The starting design was a 125-residue nanobody (VHH) directed at a bacterial YCII-related domain-containing protein.

Target sequence: MPVYVITYEHPNEAGWHEHLGPHIDWLRAQLSDGSLLASGPLTDASQKEALLIINAPDRTVLDTLIRKDPYATEGLIENMVVREWDPIFGAFNEHSSMPG

Starting nanobody: QVQLVESGGGSVQAGGSLRLSCAASGYNFRIFYAGWFRQAPGKEREGVAALSSSYGSTYYADSVKGRFTVSLDNAKNTVYLQMNSLKPEDTALYYCAAYIIIRPPGGQNTLELYWGQGTQVTVSA

The predicted pose of the binder on its target:
Amino acid sequence: MPVYVITYEHPNEAGWHEHLGPHIDWLRAQLSDGSLLASGPLTDASQKEALLIINAPDRTVLDTLIRKDPYATEGLIENMVVREWDPIFGAFNEHSSMPG
Amino acid sequence: QVQLVESGGGSVQAGGSLRLSCAASGYNFRIFYAGWFRQAPGKEREGVAALSSSYGSTYYADSVKGRFTVSLDNAKNTVYLQMNSLKPEDTALYYCAAYIIIRPPGGQNTLELYWGQGTQVTVSA
């Protein structure tokens, strides 16, 4: 199952603050079902940026999942970049396409 | 568990200042995001000011911009609200709220919302 690395910006301060609660609920749901492998702020970026690492069957399923994020439904996400990642080495290598 | 305890409320004349404190206590935690809310009699609770610990960014309601300042002392796990140029319409019960990261042994961090009990601010004309 592919692993995706997602980065995005959320420059709308008021929107970010207003919808943080529902966004955290969405993150918890993805943690509970095992699709969210990691999430957190990128603290050294010039814009307010976040990173997600998500395990999903394909890009269509991933896009559907992201569209349910309250930050996405409220139009708060900007400059989203999605890359497919093979975590061959390190803490995530159980999710690699290479047998461990 | 984490507890949030507000202090610093009271009565003041219009134009005066007050500083609210919200002390977080508990075991093995960090403040991720904290803010102040207020509720006047017969009104809905409204957000006043908030601070993200990770980004260091702050948010203020338009009605308090330039008069109120939110800050966080990480060493004391205390969130402050400095309220200057107070007006009678600032009279309300003020609540601290925070998303708290709790790190259990051997487990993933959790992020939970906590509320304080509230502290009364009264501004007389």
């Amino acid at each position: 199952m592919p692993v995706y690395v997602i980065t995005y910006e959320h420059p709308n301060e008021a929107g970010w603050h207003e919808h943080l609660g529902p966004h955290i609920d969405w993150l918890r749901a993805q943690l509970s079902d095992g699709s969210l492998l990691a999430s957190g702020p990128l603290t050294d970026a010039s814009q307010k940026e976040a990173l997600l690492i998500i395990n999903a069957p394909d890009r269509t399923v991933l896009d559907t999942l992201i569209r349910k994020d309250p930050y996405a439904t409220e139009g708060l996400i900007e400059n989203m970049v999605v890359r497919e990642w093979d975590p061959i080495f390190g803490a995530f290598n159980e999710h690699s396409s290479m047998p461990g | 568990q984490v507890q949030l305890v507000e202090s610093g409320g009271g009565s003041v004349q219009a134009g005066g200042s007050l500083r609210l404190s919200c002390a977080a206590s508990g075991y093995n935690f960090r403040i991720f995001y904290a803010g102040w809310f207020r509720q006047a009699p017969g009104k809905e609770r409204e957000g006043v000011a908030a601070l993200s610990s990770s980004y260091g960014s702050t948010y203020y309601a338009d009605s308090v911009k330039g008069r109120f300042t939110v800050s966080l002392d990480n060493a004391k796990n205390t969130v402050y609200l400095q309220m200057n140029s107070l007006k009678p319409e600032d009279t309300a019960l003020y609540y601290c709220a925070a998303y708290i990261i709790i790190r259990p042994p051997g487990g993933q961090n959790t992020l939970e919302l906590y509320w304080g009990q509230g502290t009364q601010v009264t501004v007389s004309a």

All structures and binding changes were computed, not measured, and reflect how a structure prediction model rated each variant's interface. Residues are numbered sequentially along each chain, without an antibody numbering scheme.

The nanobody's CDR2 loop set Tyr55 among the target's His10, Trp16, Pro41 and Lys48. From CDR1, Tyr33 lay against a target helix at Trp16, His17 and Leu20. CDR3 reached further along, with Tyr99 and Leu111 on target Ile24 and Glu112 salt-bridged to target Arg28. This design served as the first lead.

## Round 1: Positions 52, 54 and 59

Ser52Asn, Ser54Ala and Tyr59Lys changed CDR2. Ser52 had rested on target Trp16, Ser54 on Pro41, and Tyr59 on Ala14 and His17. The variant ranked far worse than the starting design. It could not be placed reliably, leaving no contacts to explain the drop.

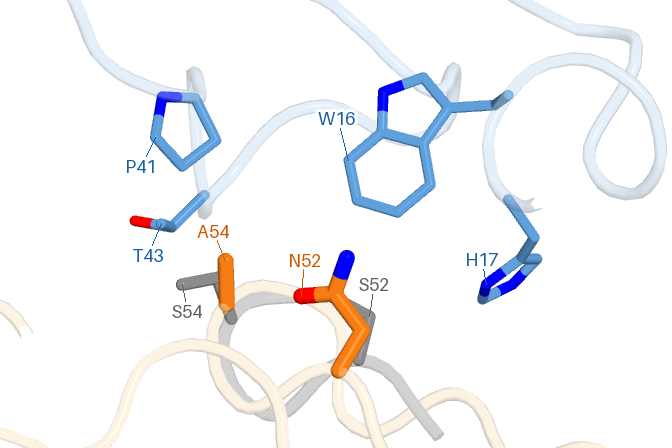
Ser54Ala and Ser52Asn near target Trp16, His17 and Pro41, with old side chains gray, new ones orange and target residues blue. In every panel, a dashed line is a polar contact in that particular model; the discussion ignores those that don't recur across predictions.

## Round 2: Positions 55, 58 and 111

Next came Tyr55Phe, Thr58Ala and Leu111Gln. Tyr55 had hydrogen-bonded to target His10 and the Glu49 backbone, Thr58 had grazed His17, and Leu111 had covered Ile24. Predicted binding weakened sharply, with no dependable pose. Losing the tyrosine hydroxyl or the leucine's nonpolar surface could have contributed.

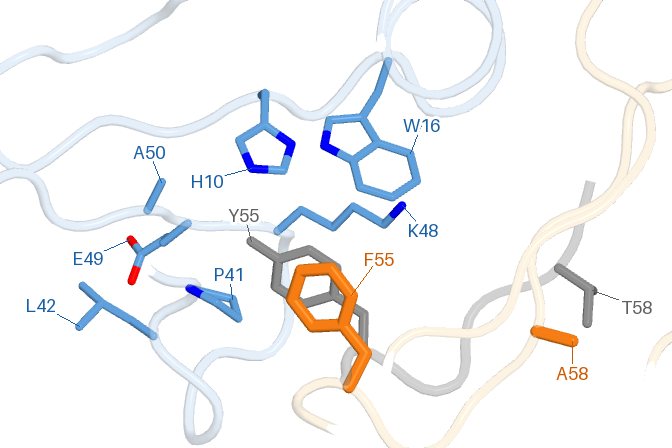
Tyr55Phe and Thr58Ala, with target His10, Trp16 and Glu49.

## Round 3: Positions 33 and 50

Tyr33Phe removed the hydroxyl from a residue hydrogen-bonded to target His17, and Ala50Gly trimmed one that just reached the same histidine. The modelled interface deteriorated severely. Placement became uncertain, perhaps through loss of that bond or through glycine's added flexibility.

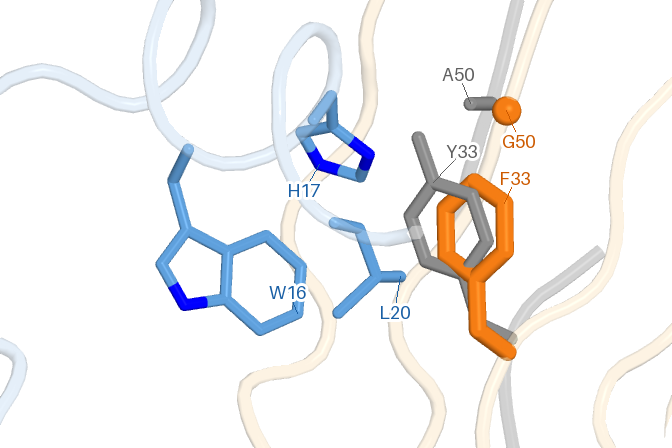
Tyr33Phe and Ala50Gly beside target Trp16, His17 and Leu20.

## Round 4: Positions 55 and 57

Tyr55Asp and Ser57Lys put charges into CDR2, where the tyrosine had nestled against target Trp16 and Pro41 and the serine had skimmed Glu13 and Lys48. The pair greatly underperformed in silico and yielded no credible pose. A small, charged aspartate was probably a poor substitute for the ring.

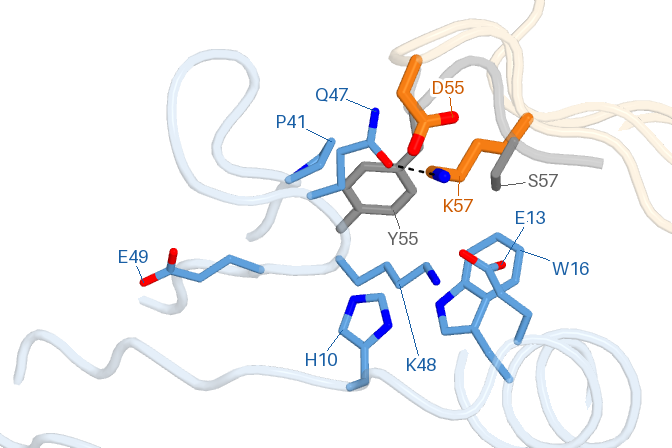
Tyr55Asp and Ser57Lys, with target Glu13, Trp16, Pro41 and Lys48.

## Round 5: Positions 54, 55 and 112

Ser54Val and Tyr55Trp enlarged residues touching target Pro41, while Glu112Asp shortened the partner of target Arg28. Together they were predicted to strengthen binding, and the variant became the current lead.

Val54 reached target Thr43 as well as Pro41. Trp55 kept the tyrosine's packing partners but traded its hydrogen bonds for bonding to the target's Leu42 backbone. Asp112 preserved the salt bridge, and binder Phe32 took over from Ser52 against target Trp16. Fuller nonpolar packing plausibly helped, though no replacement was tested alone.

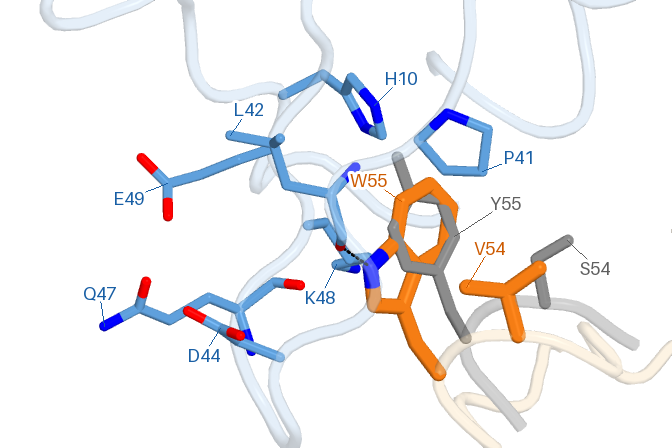
Tyr55Trp and Ser54Val among target His10, Pro41, Leu42 and Lys48.

## Round 6: Positions 55 and 58

Trp55Tyr reverted the residue bonded to the target's Leu42 backbone, and Thr58Lys replaced one at the fringe of target Glu13. This design ranked worse than the current lead. Tyr55 recovered its original hydrogen bonds, but binder Phe32, Val54 and Tyr99 lost contact with target Trp16, Thr43 and Leu20, respectively. The larger ring may have supported packing across the site.

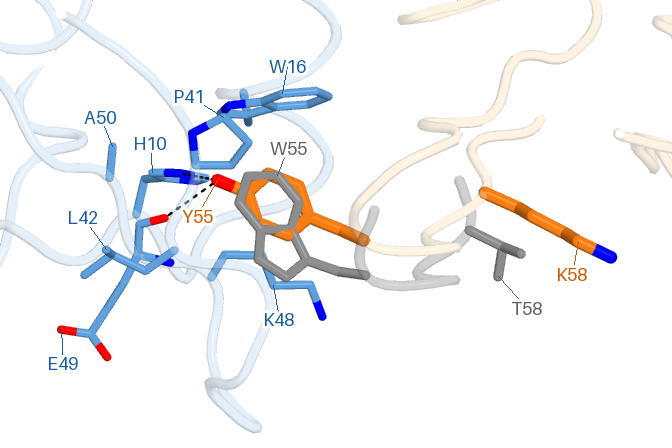
Trp55Tyr and Thr58Lys, with target His10, Leu42 and Glu49.

## Round 7: Positions 32 and 50

Phe32Lys replaced a CDR1 ring lying on target Trp16 and Leu20, and Ala50Ser added a hydroxyl near target His17. The variant was predicted to bind far more weakly, and its position was unresolved. A charge against that hydrophobic patch was a plausible cause.

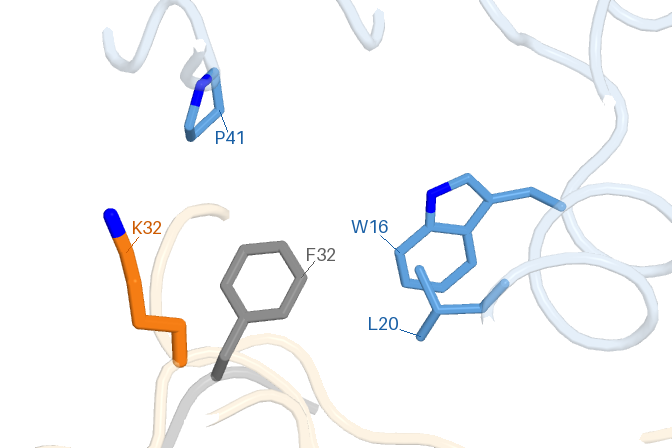
Phe32Lys beside target Trp16, Leu20 and Pro41.

## Round 8: Positions 54, 99 and 112

This round combined Val54Ala, Tyr99Phe and Asp112Arg. Val54 had covered target Pro41 and Thr43, Tyr99 had hydrogen-bonded to the Gly21 backbone, and Asp112 had paired with Arg28. The modelled interface deteriorated greatly, leaving no trustworthy arrangement. Repulsion between the arginines may have compounded the loss of a hydroxyl and some packing surface.

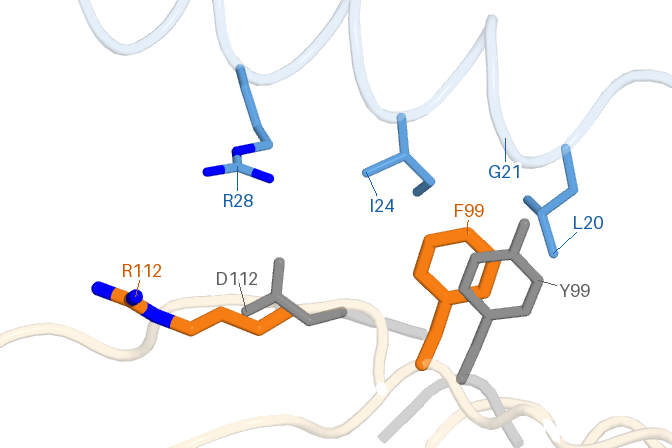
Tyr99Phe and Asp112Arg, with target Gly21, Ile24 and Arg28.

## Round 9: Positions 54, 57 and 58

Val54Ile, Ser57Tyr and Thr58Met added bulk to CDR2. Val54 had sat on target Pro41 and Thr43, while Ser57 had hydrogen-bonded to Glu13, which Thr58 only brushed. The result ranked far worse. Yet Ile54 kept the valine's partners, and Tyr57 bonded to the target backbone at Glu13 and Ala14 while touching Trp16 and Lys48. The contacts did not explain the decline.

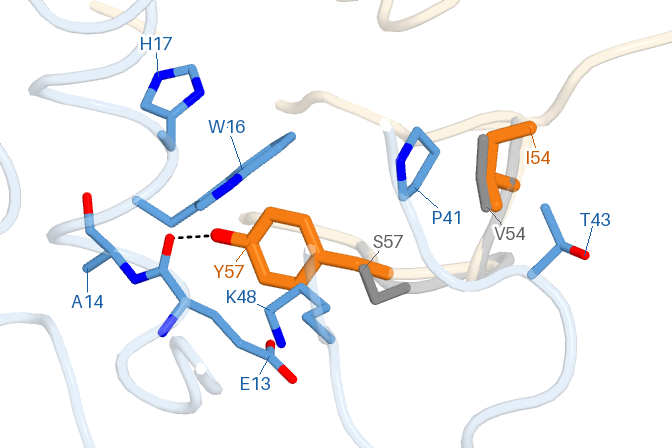
Ser57Tyr and Val54Ile, with target Glu13, Ala14, Pro41 and Thr43.

## Round 10: Positions 55, 59 and 112

Trp55Ile, Tyr59Leu and Asp112Glu altered the ring beside target Pro41, the ring on Ala14 and His17, and the partner of Arg28. They were predicted to weaken binding substantially. The nanobody shifted: Ile55 missed Pro41, Leu59 missed Ala14, and Glu112 scarcely reached Arg28. Since glutamate had formed the salt bridge in the starting design, its loss here may have followed from the shift.

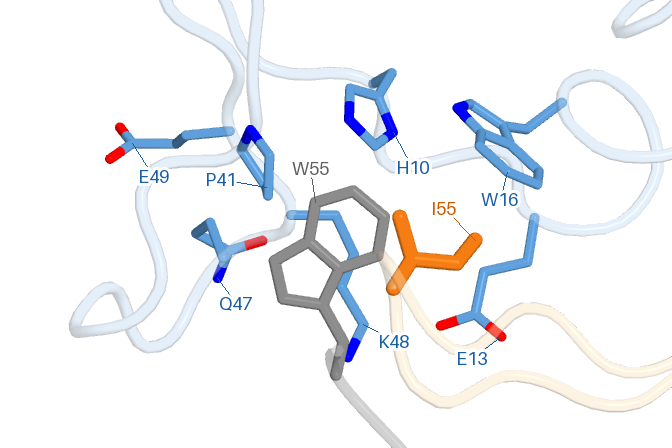
Trp55Ile among target His10, Trp16, Pro41 and Lys48.

## Round 11: Positions 57 and 59

Ser57Arg lengthened the residue bonded to target Glu13, and Tyr59Gly deleted the side chain covering target Ala14 and His17. In silico, the variant underperformed by a wide margin. No clear pose emerged; crowding by arginine or an uncovered helix surface might have been responsible.

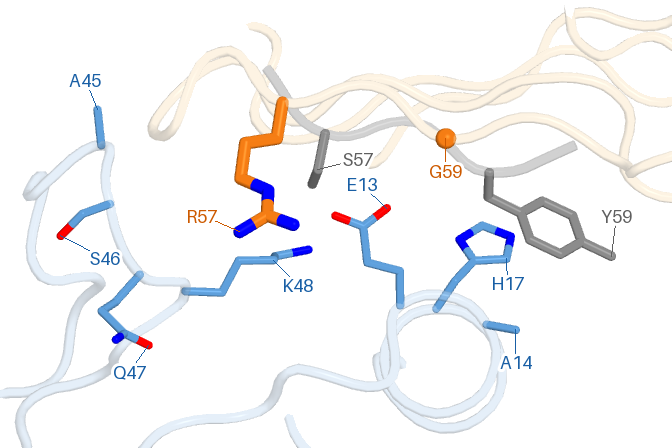
Ser57Arg and Tyr59Gly near target Glu13, Ala14 and His17.

## Round 12: Positions 33, 54 and 59

Tyr33His and Tyr59Met changed rings touching target His17, while Val54Arg replaced the residue on target Pro41 and Thr43. The design was predicted to bind more weakly. His33 still hydrogen-bonded to His17 but no longer packed against it, Arg54 lost Pro41, and binder Trp55 lost its bond to target Leu42. Thinner packing was a likely contributor.

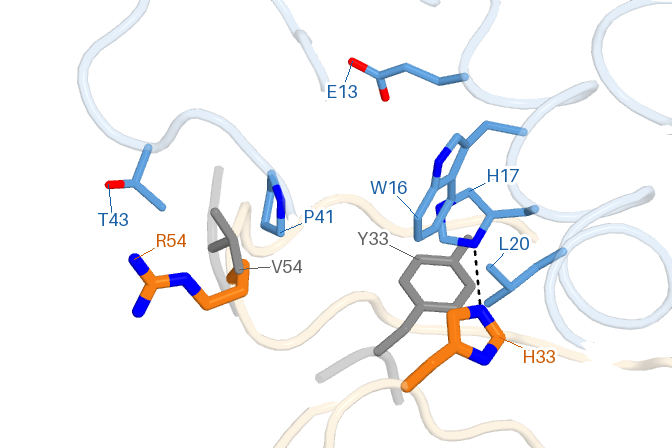
Tyr33His and Val54Arg, with target His17, Pro41 and Thr43.

## Round 13: Positions 52 and 59

Ser52Asp put an acid at a position with no persistent target contact in the current lead, and Tyr59Gln replaced the ring on target Ala14 and His17. The modelled interface improved, and both replacements were carried forward.

Asp52 touched target Trp16 and formed a salt bridge with Lys48, while Gln59 kept the tyrosine's partners. Binder Ser57 gained hydrogen bonds to target His17 and Lys48. This polar network may have outweighed the losses, which included binder Trp55's bond to Leu42 and Phe32's contact with Trp16.

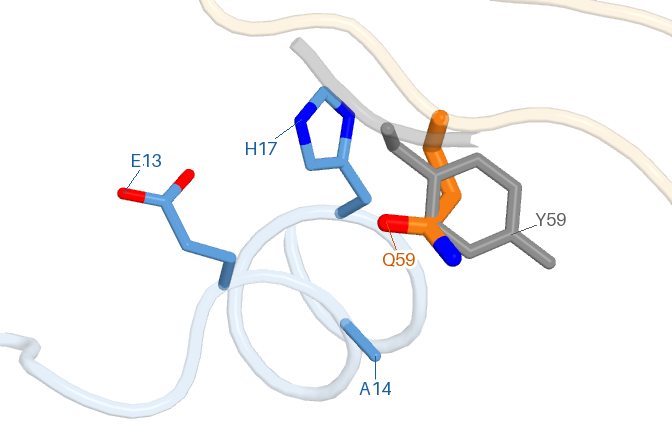
Tyr59Gln beside target Glu13, Ala14 and His17.

## Round 14: Positions 54, 57 and 112

Val54Ile, Ser57Gln and Asp112Tyr followed. Val54 had touched target Pro41 and Thr43, Ser57 had bonded to Glu13, His17 and Lys48, and Asp112 had paired with Arg28. The variant ranked far below the current lead. Ile54 lost Thr43, Gln57 hydrogen-bonded only through its backbone, and Tyr112 merely leaned on Arg28. With binder Asp52's salt bridge also gone, eroded polar pairing seemed the likeliest reason.

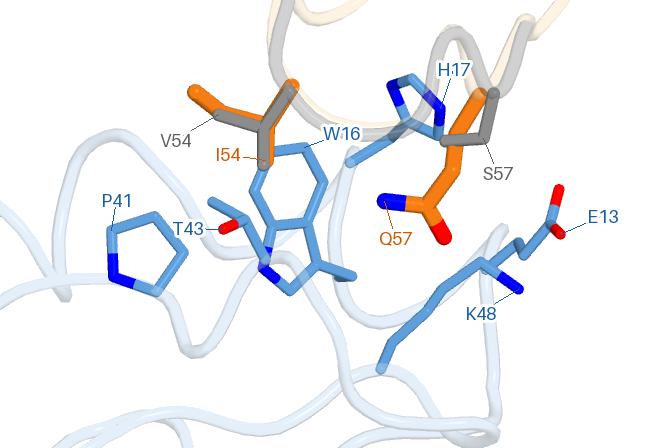
Ser57Gln and Val54Ile, with target Glu13, His17, Pro41 and Lys48.

## Round 15: Positions 33, 51 and 59

Tyr33Phe, Leu51Trp and Gln59Glu all lay around target His17, which Tyr33 had hydrogen-bonded, Leu51 had grazed and Gln59 had rested against. Predicted binding became much weaker. Phe33 kept its packing without the bond, Trp51 added little, and Glu59 sat near the like-charged target Glu13. Binder Ser57's bond to His17 and Asp52's salt bridge also disappeared. Repulsion and lost polar contacts probably both mattered.

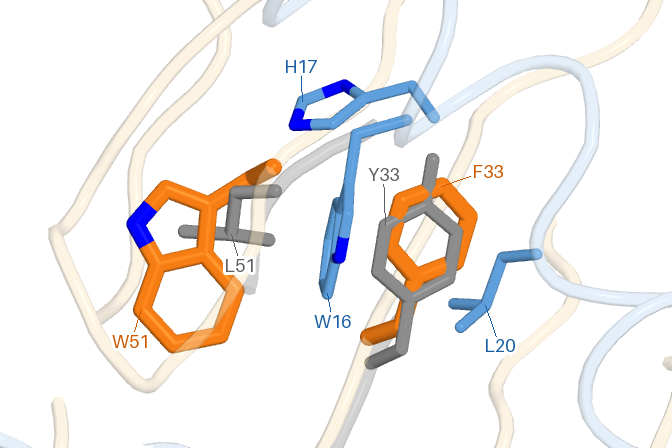
Tyr33Phe and Leu51Trp near target Trp16, His17 and Leu20.

## Round 16: Positions 51, 52 and 111

The replacements were Leu51Phe, Asp52Glu and Leu111Pro. Leu51 had skimmed target His17, Asp52 had paired with Lys48, and Leu111 had covered Ile24. This combination underperformed in silico. Phe51 made no lasting contact, Glu52 lacked the salt bridge, and Pro111 left Ile24. Binder Ser57 also lost its bonds to target Glu13 and Lys48, suggesting that the longer acid fitted this network less well.

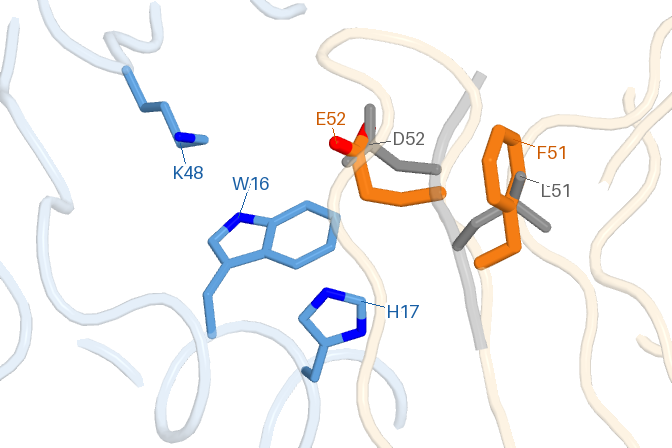
Asp52Glu and Leu51Phe, with target Trp16, His17 and Lys48.

## Round 17: Positions 58, 103 and 109

Thr58Lys changed a residue in marginal contact with target His17, while Arg103Leu and Asn109Ser changed CDR3 residues with no regular target partner. The variant was predicted to bind more tightly and became the current lead.

Lys58 stayed marginal, Leu103 found no steady partner, and Ser109 just reached target Leu31. Elsewhere, binder Gln108 settled on Leu31 and Phe32 regained Trp16, while Asp52 and Ser57 lost their polar links to target Lys48. The benefit may have come indirectly through loop shape, since the new residues' own contacts explained little.

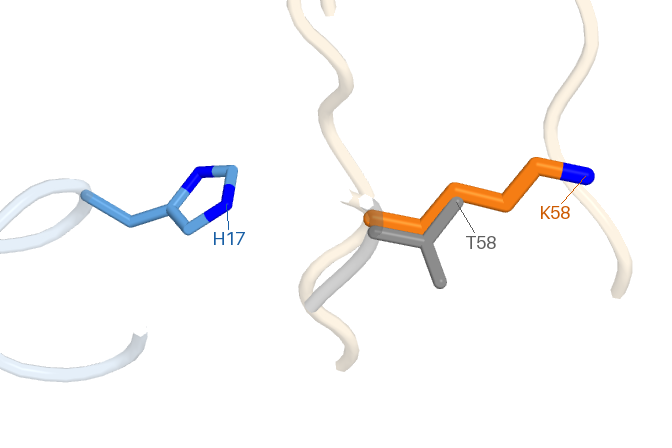
Thr58Lys near target His17.

## Round 18: Positions 52 and 55

Asp52Asn neutralized a residue touching target Trp16, and Trp55Tyr shrank the ring among target His10, Trp16, Pro41 and Lys48. The pair ranked far worse, with no convincing placement. This echoed the apparent preference for tryptophan in round 6, although the lost charge could also have mattered.

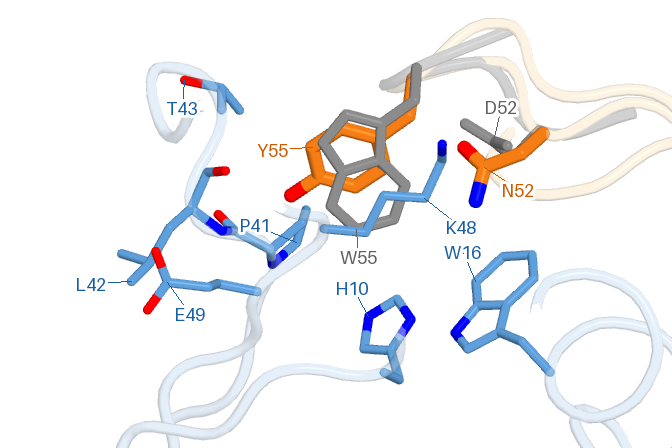
Trp55Tyr and Asp52Asn laid onto the earlier design's pose, with target His10, Trp16, Pro41 and Lys48.

## Round 19: Positions 55 and 109

Trp55Pro removed the indole lying against target Trp16 and Pro41, and Ser109Thr added a methyl group at the edge of target Leu31. The modelled interface deteriorated steeply, and the pose was undetermined. Proline probably left the aromatic site unfilled and may have distorted CDR2.

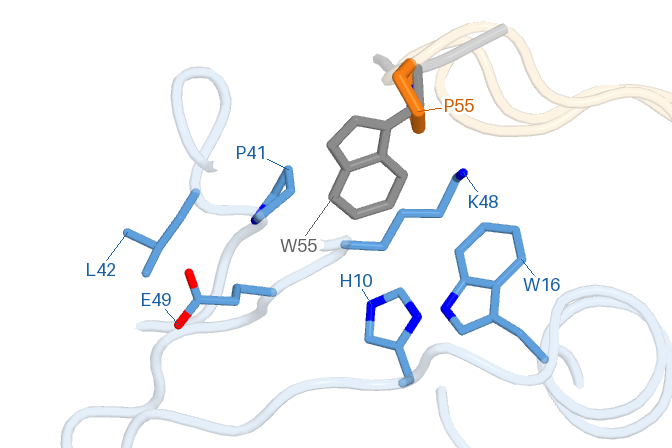
Trp55Pro laid onto the earlier design's pose, with target His10, Trp16 and Pro41.

## The resulting design

The round 17 design was the best overall and ranked far better than the start. It carried Ser52Asp, Ser54Val, Tyr55Trp, Thr58Lys, Tyr59Gln, Arg103Leu, Asn109Ser and Glu112Asp, and its interface was predicted with confidence.

Final nanobody: QVQLVESGGGSVQAGGSLRLSCAASGYNFRIFYAGWFRQAPGKEREGVAALDSVWGSKQYADSVKGRFTVSLDNAKNTVYLQMNSLKPEDTALYYCAAYIIILPPGGQSTLDLYWGQGTQVTVSA

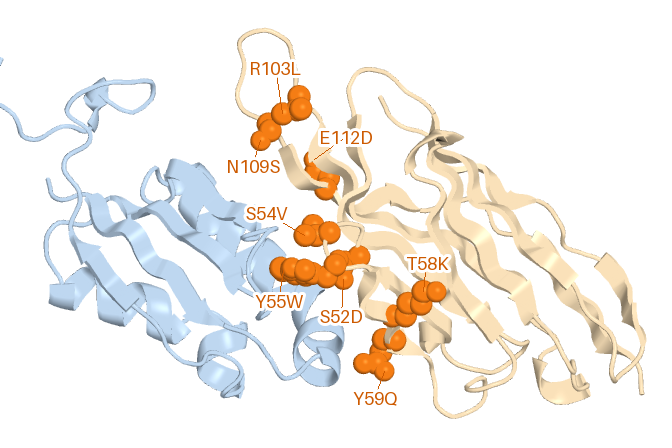
The whole final complex, with the target pale blue, the binder pale orange and side chains differing from the start as orange spheres.

## What the predictions favored

Because replacements always came in groups, these preferences remain inferences. The predictions favored an aromatic core around target Trp16: binder Trp55 toward His10, Pro41 and Lys48, Phe32 on Leu20, and Tyr33 with its hydroxyl available to His17. Beside it, a compact, nonpolar Val54 suited target Pro41 and Thr43.

Around that core they favored short polar residues, with binder Asp52 against target Trp16 and Ser57 bonding to Glu13 and His17. A salt bridge to target Lys48 was dispensable. Binder position 59 accepted glutamine or tyrosine over target Ala14 and His17. In CDR3, every lead kept Tyr99 and Leu111 on target Ile24 and an acid at 112 facing Arg28.

The changes to avoid, by these predictions, were nonaromatic residues at binder position 55, bulk at 57, positive charge at 32, 54 or 112, an acid at 59 beside target Glu13, and removal of the hydroxyl from Tyr33 or Tyr99.